Designing a nanobody against the FAD assembly factor SdhE

The site in question on SdhE, an FAD assembly factor from Spongiibacteraceae, poses a mixed chemical problem. Glutamates and arginines lie among hydrophobic side chains on a largely helical surface, so a binder has to cover nonpolar patches while accommodating charges of both signs. The structures and every change in binding described here come from computation, not experiment.

Target sequence: MYTENEIKRIYWGCRRGMLELDLVMVPFFEQRFRQLAERDQQRFVRLLECEDTQLFQWFLGKEQPEDADLAAIVEAINAFSKGTAP

Starting nanobody (VHH): QVQLQESGGGLVQAGGSLRLSCAASGRTFIIASMGWFRQAPGKEREFVAAVNWSGGRTYYADSVKGRFTISRDNAKNTVFLQMNSLKPEDTAVYYCAGFFLGSRVEVTSEADYWGKGTQVTVSS

Structure prediction before any mutation:
């Protein structure tokens, strides 16, 4: 589990300064991150290590991550953004 | 809660090679990048090399490019520094550093975790 200081650093990592990324990553973090299983939390933190241009292409759906762990968390984020929780 | 342990230092002749290892233990899942800094007597600690968790992004100081290679074994939470074509000016204490998310790996003050260091001495 992440400490409160670590969660603050993760939150700041979500704020990329690129509006398109911030509008995707910040709401997901605020509403879902703490409820994720530990494995998915670690996947999200690993996703934050990626470049903005790469993240943007994945969130647009123009590319998919080759890494399975990154692909899983990108899929979860995109599902959240569509607001589809059956 | 992260501990870093360097090994592989020692005395080597100029032109020789040496391989440093740094093993991370404890809450290793928090480490985003690992790297090496060095400090010669009377000098500031300076950046040498770093690698991110995926191994896809490596960083080198200009003074070591082409001679040193950094690599990472994620399964063992270990980073390696292969040092070739060693010069007397490479003589220093080499410190392993660990970085959490958002830290600039070339900046000494942004390292989150430090090892105790291992001495490398290059004789002429």
């Amino acid at each position: 589990m992440y400490t409160e200081n670590e969660i603050k650093r993760i939150y700041w990592g979500c704020r990329r300064g690129m509006l398109e990324l911030d509008l995707v990553m910040v709401p997901f973090f605020e509403q879902r991150f703490r409820q994720l299983a530990e494995r998915d939390q670690q996947r999200f933190v690993r996703l934050l290590e990626c470049e903005d241009t790469q993240l943007f292409q994945w969130f647009l759906g123009k590319e998919q991550p080759e890494d399975a762990d990154l692909a899983a968390i990108v899929e979860a984020i995109n599902a959240f953004s569509k607001g589809t929780a059956p | 809660q992260v501990q870093l342990q360097e090994s592989g230092g020692g005395l080597v002749q100029a032109g020789g090679s040496l391989r440093l290892s740094c093993a991370a233990s404890g809450r290793t899942f928090i480490i985003a990048s690992m790297g090496w800094f060095r400090q010669a007597p009377g000098k500031e600690r300076e950046f040498v090399a770093a690698v991110n968790w995926s191994g896809g992004r490596t960083y080198y100081a200009d003074s070591v490019k082409g001679r040193f290679t950094i690599s990472r074994d994620n399964a063992k939470n270990t980073v390696f520094l292969q040092m070739n074509s060693l010069k007397p000016e490479d003589t220093a204490v080499y410190y392993c550093a660990g970085f959490f998310l958002g830290s600039r790996v070339e900046v000494t003050s942004e390292a989150d975790y430090w090892g105790k260091g291992t001495q490398v001495t290059v004789s002429s």

Numbering is sequential along each chain, with no antibody scheme. At the start, the binder's Arg27, Arg57 and Asp112 form salt bridges with target Glu6, Glu51 and Arg9, respectively. Each candidate is built on, and compared with, the current lead, initially this starting design.

1. In the variant combining Trp53→Asp in CDR2 with Phe100→Ile and Leu101→Glu in CDR3, predicted recognition of the target is far poorer. Originally, Trp53 rests on target Arg46, Phe100 on target Glu6, Arg9 and Ile10, and Leu101 on target Ile10, Leu48 and Glu49. The variant cannot be placed reliably, so its contacts are unknown and no single substitution can be blamed.

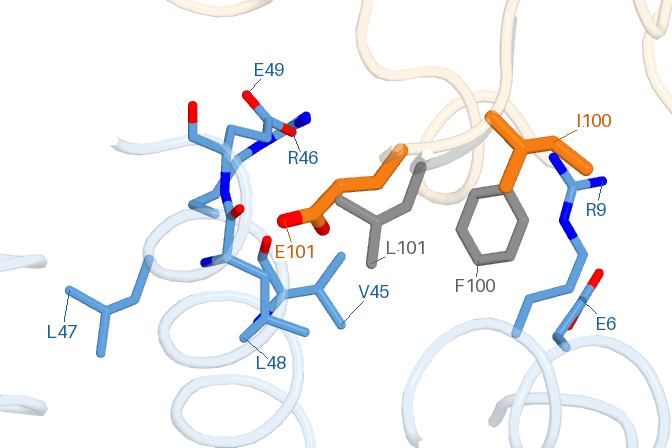
Leu101→Glu and Phe100→Ile laid onto the earlier pose, with old side chains gray, new ones orange and target residues, including Glu6, Arg9 and Glu49, blue. These views use one predicted model apiece and draw its polar contacts as dashes; the description keeps to bonds found in a majority of the models.

2. Following Trp53→Ala alone, the modelled complex is much less stable. A methyl group replaces the indole that lies against target Arg46, and no dependable binding mode emerges. This CDR2 position probably needs enough side chain to cover the arginine.

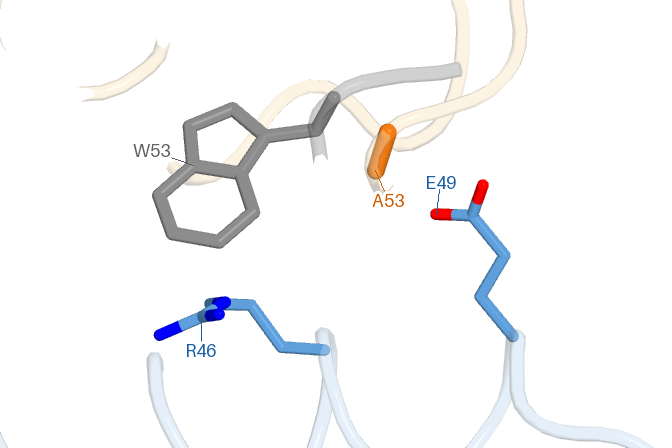
Trp53→Ala with target Arg46 and Glu49.

3. Following Ala32→Gln in CDR1, the target is expected to be bound better. Alanine meets only target Glu49, whereas glutamine also reaches Val45, plausibly filling spare room. Binder Trp53 and Phe100 gain contact with target Asp67 and Tyr2, respectively, although the binder's backbone loses hydrogen bonds to target Arg46 and Arg9. This candidate becomes the current lead.

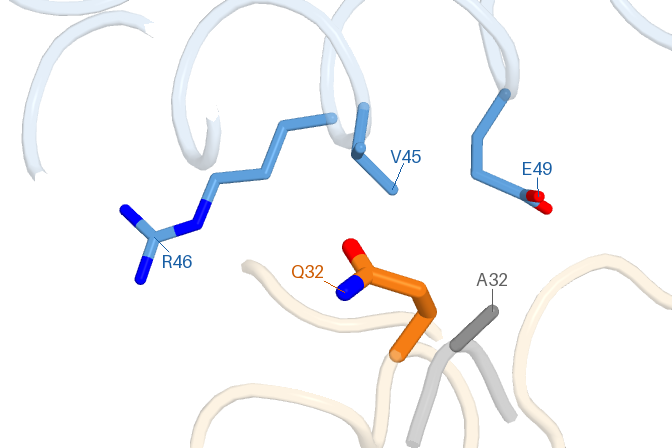
Ala32→Gln beside target Val45, Arg46 and Glu49.

4. Computed affinity following Ile30→Tyr, Arg57→Trp and Asp112→Glu, one in each CDR, turns out far lower. In the lead, Ile30 sits against target Tyr2 and Glu6, Arg57 grazes target Glu51, and Asp112 pairs with target Arg9. All three side chains get larger, but without a trustworthy structure the cause stays open.

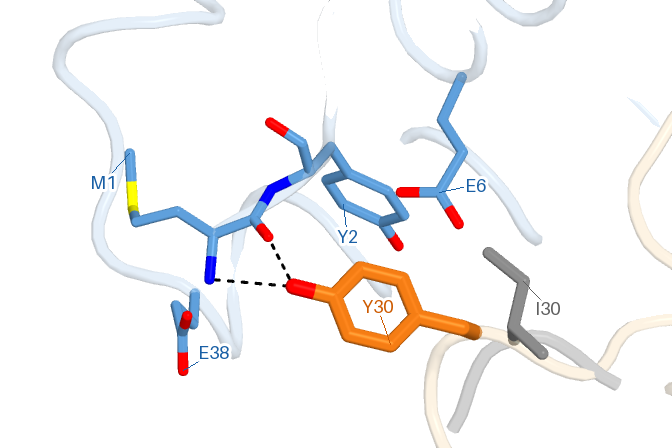
Ile30→Tyr with target Met1, Tyr2, Glu6 and Glu38.

5. For the Asn52→Arg variant, the predicted strength of binding stays about the same. The CDR2 asparagine has no lasting contact, while arginine forms a salt bridge with target Glu49. Neighbouring binder Trp53 loses its hold on target Arg46 and Asp67, so gains and losses may cancel. The lead is unchanged.

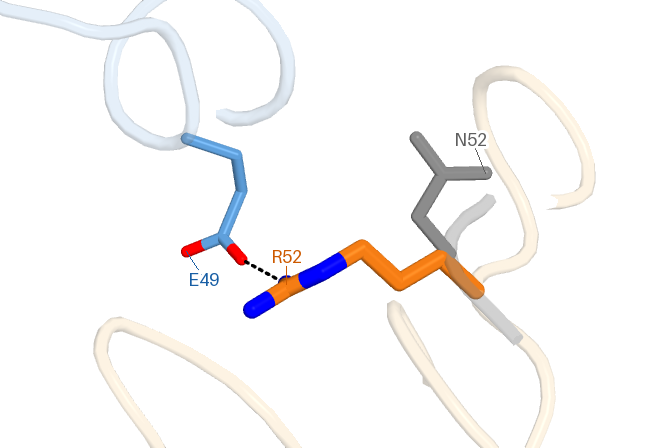
Asn52→Arg and target Glu49.

6. In the Ser33→Thr variant, modelled recognition roughly equals that of the current lead. This CDR1 serine makes no consistent contact, and threonine only brushes target Glu49. The extra methyl seems to add little and is not carried forward.

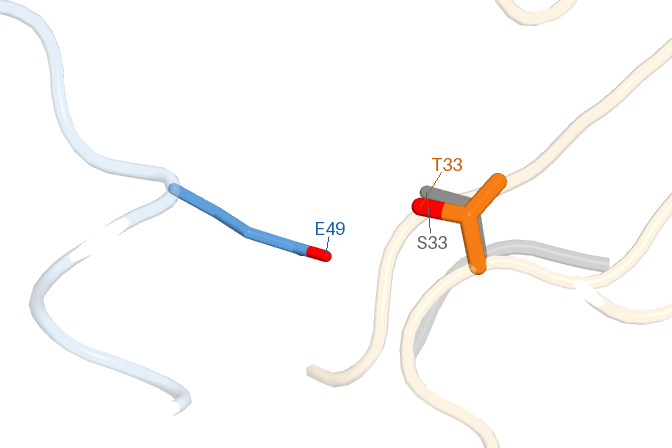
Ser33→Thr and target Glu49.

7. Following Phe29→Tyr in CDR1 with Phe100→Trp and Gly102→Lys in CDR3, the complex is predicted to be less stable. Tyr29 hydrogen-bonds to the backbone of target Met1, and Trp100 keeps the phenylalanine's partners while adding target Val45. Lys102 loses glycine's faint contact with target Glu49, and binder Ile30 leaves target Glu6. New contacts evidently do not guarantee improvement, and the individual effects cannot be separated.

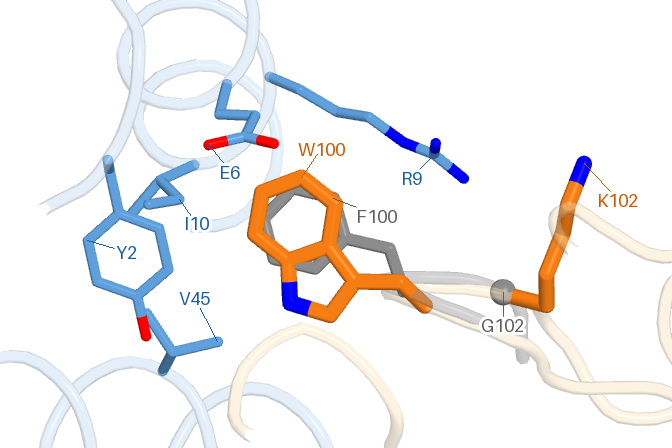
Phe100→Trp and Gly102→Lys with target Tyr2, Glu6, Arg9, Ile10 and Val45.

8. Following Phe29→Met, the target is expected to be bound less well. Phenylalanine lies against target Met1 and Tyr2, while methionine settles on target Gln42 instead. A flat ring may suit the target's N-terminus better than a flexible chain does.

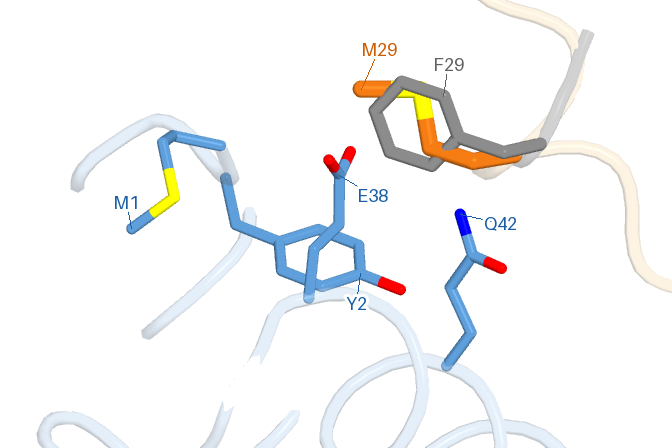
Phe29→Met with target Met1, Tyr2, Glu38 and Gln42.

9. Predicted affinity following Phe29→Ile, Trp53→Phe and Tyr113→Pro is far lower. In the lead, Phe29 covers target Met1 and Tyr2, Trp53 spans target Arg46, Asp67 and Leu70, and Tyr113 in CDR3 skims target Glu6. The variant has no convincing placement. Lost aromatic surface or a proline-distorted loop could each contribute.

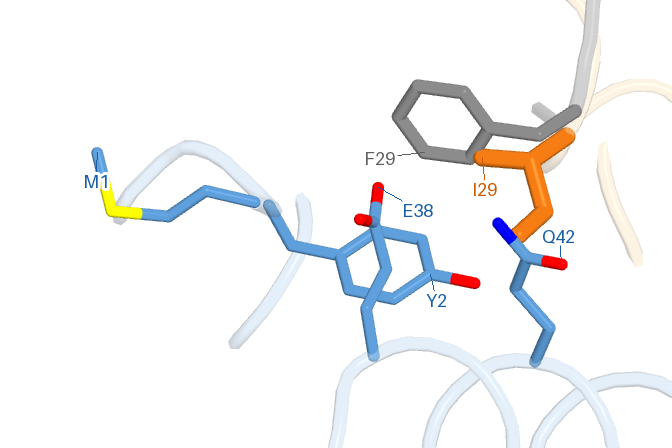
Phe29→Ile laid onto the earlier pose, with target Met1, Tyr2, Glu38 and Gln42.

10. For the variant with Ile30→Val, Asn52→Arg and Trp53→Arg, the computed strength of binding grows. Val30 keeps target Tyr2 but not Glu6, Arg52 lightly contacts target Glu49, and Arg53 keeps target Arg46 but not Asp67 or Leu70. Hydrogen bonds appear from binder Ser54 to target Arg46 and from the binder's Leu101 backbone to target Arg9. Asn52→Arg alone is neutral in candidate 5, which points to the other substitutions or to the combination. All three enter the current lead.

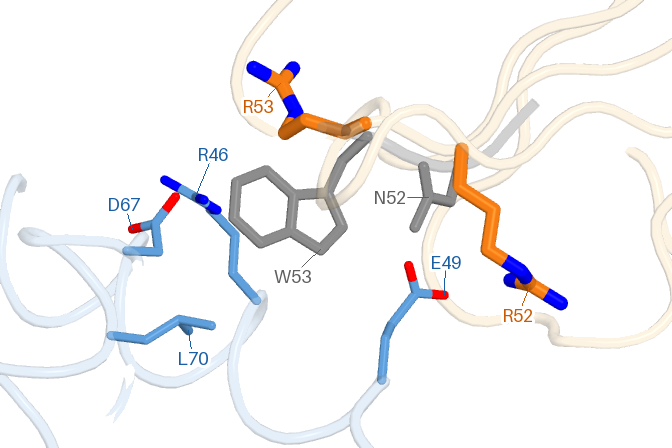
Trp53→Arg and Asn52→Arg with target Arg46, Glu49, Asp67 and Leu70.

11. In the Val30→Arg variant, predicted recognition is far poorer. Valine's contact with target Tyr2 gives way to a hydrogen bond to the target's Met1 backbone and a salt bridge with its Glu6. Binder Arg27 loses exactly those interactions, so the new CDR1 arginine appears to displace a neighbour already doing the job.

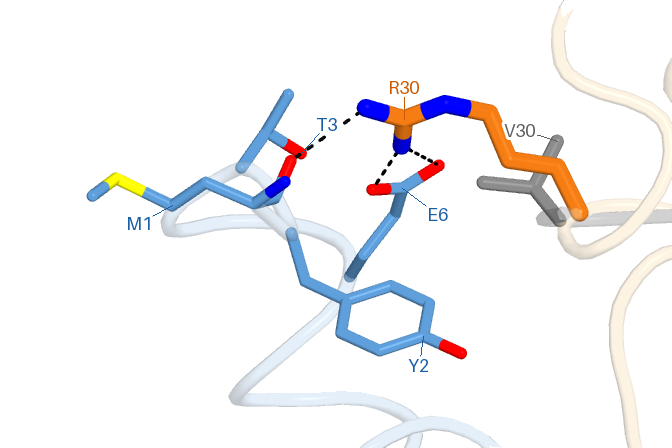
Val30→Arg beside target Met1, Tyr2, Thr3 and Glu6.

12. Following Asp112→Leu in CDR3, the modelled complex is much less stable. Aspartate forms a salt bridge with target Arg9, which leucine hardly reaches and cannot neutralise. As the only substitution here, it suggests that this charge pair matters a great deal.

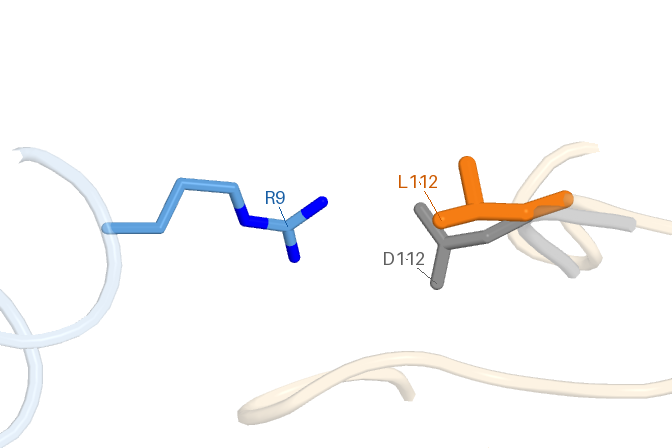
Asp112→Leu and target Arg9.

13. Following Gln32→Tyr, the target is expected to be bound far less well. Glutamine rests against target Glu49, whereas the tyrosine variant finds no reliable orientation. Since both alanine and glutamine fit here, the rigid ring may simply be too bulky.

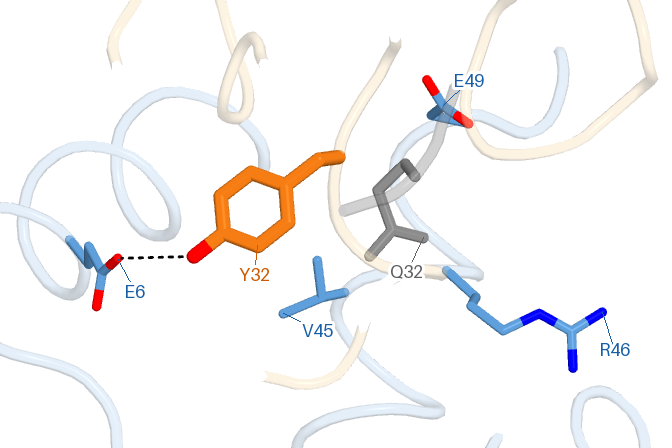
Gln32→Tyr with target Glu6, Val45, Arg46 and Glu49.

14. Computed affinity following Leu101→Glu comes out lower. Leucine contacts target Ile10, Val45, Leu48 and Glu49, and its backbone hydrogen-bonds to target Arg9. Glutamate merely leans on Arg9. A carboxylate is probably unwelcome in a largely nonpolar patch bordered by target Glu49.

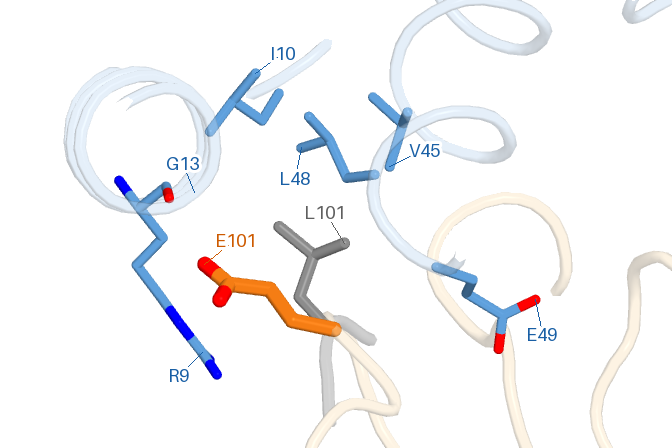
Leu101→Glu among target Arg9, Ile10, Val45, Leu48 and Glu49.

15. For the Gly102→Asp variant, the predicted strength of binding shrinks. In the current lead, this glycine's backbone hydrogen-bonds to target Glu49. Aspartate sits against that glutamate without the bond, and binder Leu101 loses its backbone bond to target Arg9. Charge repulsion or reduced backbone freedom could be responsible.

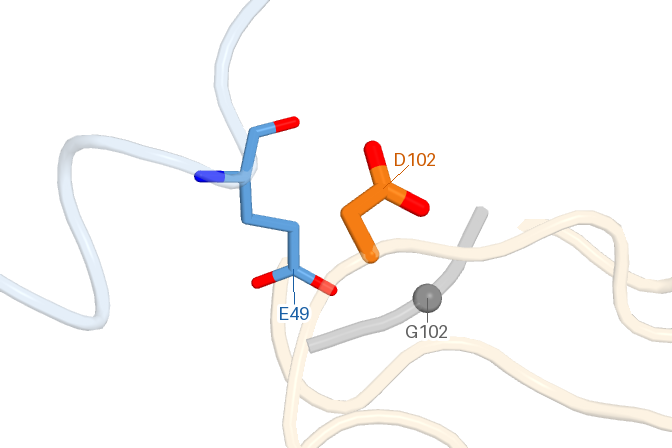
Gly102→Asp and target Glu49.

16. In the Phe100→Leu variant, modelled recognition is far poorer. The ring spans target Tyr2, Glu6, Arg9 and Ile10, and with leucine no well-defined complex is found. Hydrophobicity alone seems insufficient at this CDR3 position, where a broad aromatic face is probably needed.

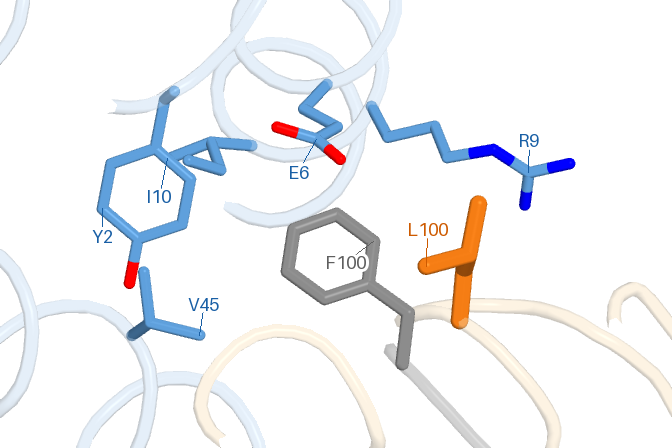
Phe100→Leu with target Tyr2, Glu6, Arg9, Ile10 and Val45.

17. Following Leu101→Asn, the complex is predicted to be about equally stable. Asparagine gives up leucine's nonpolar contacts but hydrogen-bonds to the backbone of target Arg9, while binder Ser33 gains hydrogen bonds to target Glu49. Set beside candidate 14, this suggests that the trouble there is the charge more than the loss of leucine. The lead keeps Leu101.

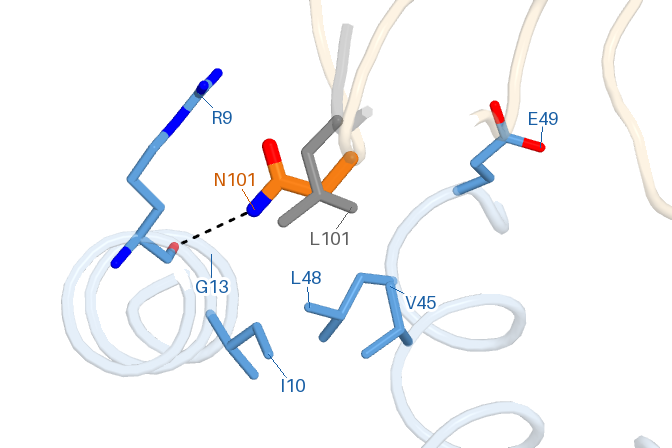
Leu101→Asn among target Arg9, Ile10, Val45, Leu48 and Glu49.

18. Following Gly55→Leu in CDR2, the target is expected to be bound better. Glycine has no persistent contact, whereas leucine reaches target Trp58 and Leu70, probably burying additional hydrophobic surface. Binder Gln32 regains target Val45 and binder Ser33 bonds to target Glu49, but both changes also occur in candidates 14 and 17, so the leucine's own contacts are the likelier explanation. This becomes the current lead.

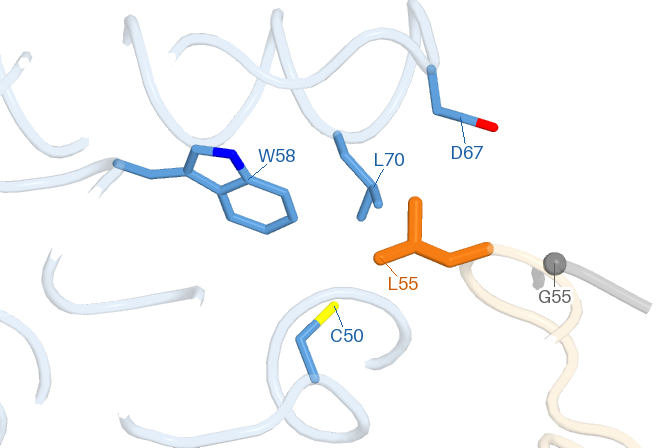
Gly55→Leu with target Cys50, Trp58, Asp67 and Leu70.

19. Predicted affinity following Arg53→Glu turns out lower. Arg53 lies along target Arg46 despite their like charges, and its backbone hydrogen-bonds to target Glu49. Glutamate scarcely meets Arg46 and forms no salt bridge, while binder Ser33 and Arg52 lose their contacts with target Glu49. Covering the arginine apparently counts for more than offering an opposite charge, and the nearby target glutamate may repel an acid.

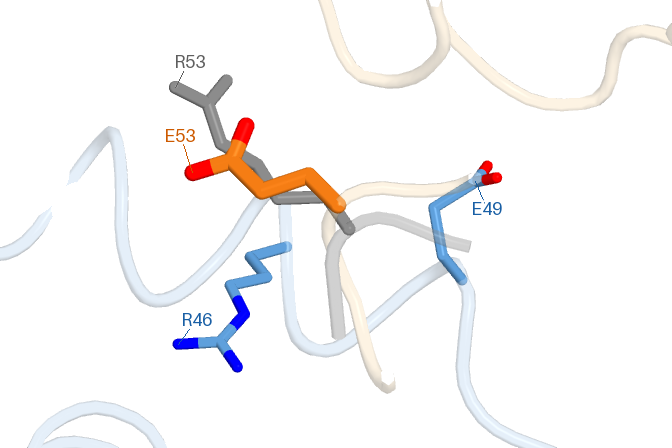
Arg53→Glu with target Arg46 and Glu49.

The best design overall is candidate 18, carrying Ile30→Val, Ala32→Gln, Asn52→Arg, Trp53→Arg and Gly55→Leu. It is predicted to bind far better than the starting design, with moderate confidence in the modelled interface.

Final sequence: QVQLQESGGGLVQAGGSLRLSCAASGRTFVIQSMGWFRQAPGKEREFVAAVRRSLGRTYYADSVKGRFTISRDNAKNTVFLQMNSLKPEDTAVYYCAGFFLGSRVEVTSEADYWGKGTQVTVSS

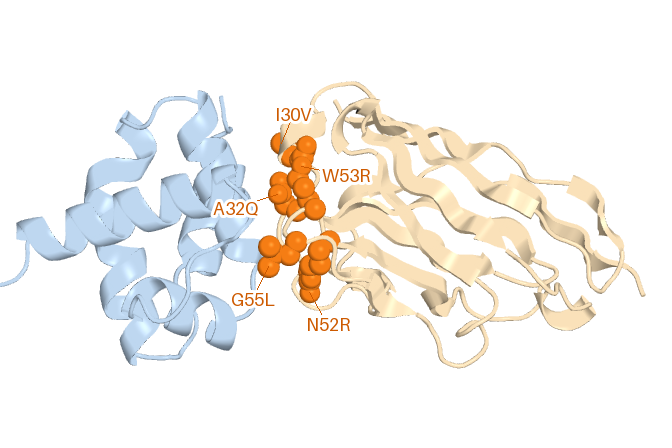
The whole final complex, with the target pale blue, the binder pale orange and side chains that differ from the start as orange spheres.

So what does this target want? Near its N-terminus, the predictions favor phenylalanine at binder positions 29 and 100 and aspartate at 112, opposite target Arg9. Binder Arg27 pairs with target Glu6, with a modest nonpolar side chain nearby at binder position 30. Binder position 101 accepts either leucine or neutral, polar asparagine.

Around target Val45, Arg46 and Glu49, they favor glutamine at binder position 32, glycine at 102, and a large side chain at 53, such as arginine, that can lie along Arg46. Binder Ser33, Arg52 and Ser54 also gather around target Glu49, and binder Arg57 pairs with target Glu51. Leucine at binder position 55 extends the interface onto target Trp58 and Leu70.

On the binder, the predictions argue against acids at 53, 101 or 102, a tiny side chain at 53, a bulky ring at 32 and a competing arginine at 30. They also disfavor swapping the rings at 29 or 100 for nonaromatic chains, or giving up the salt bridge at 112.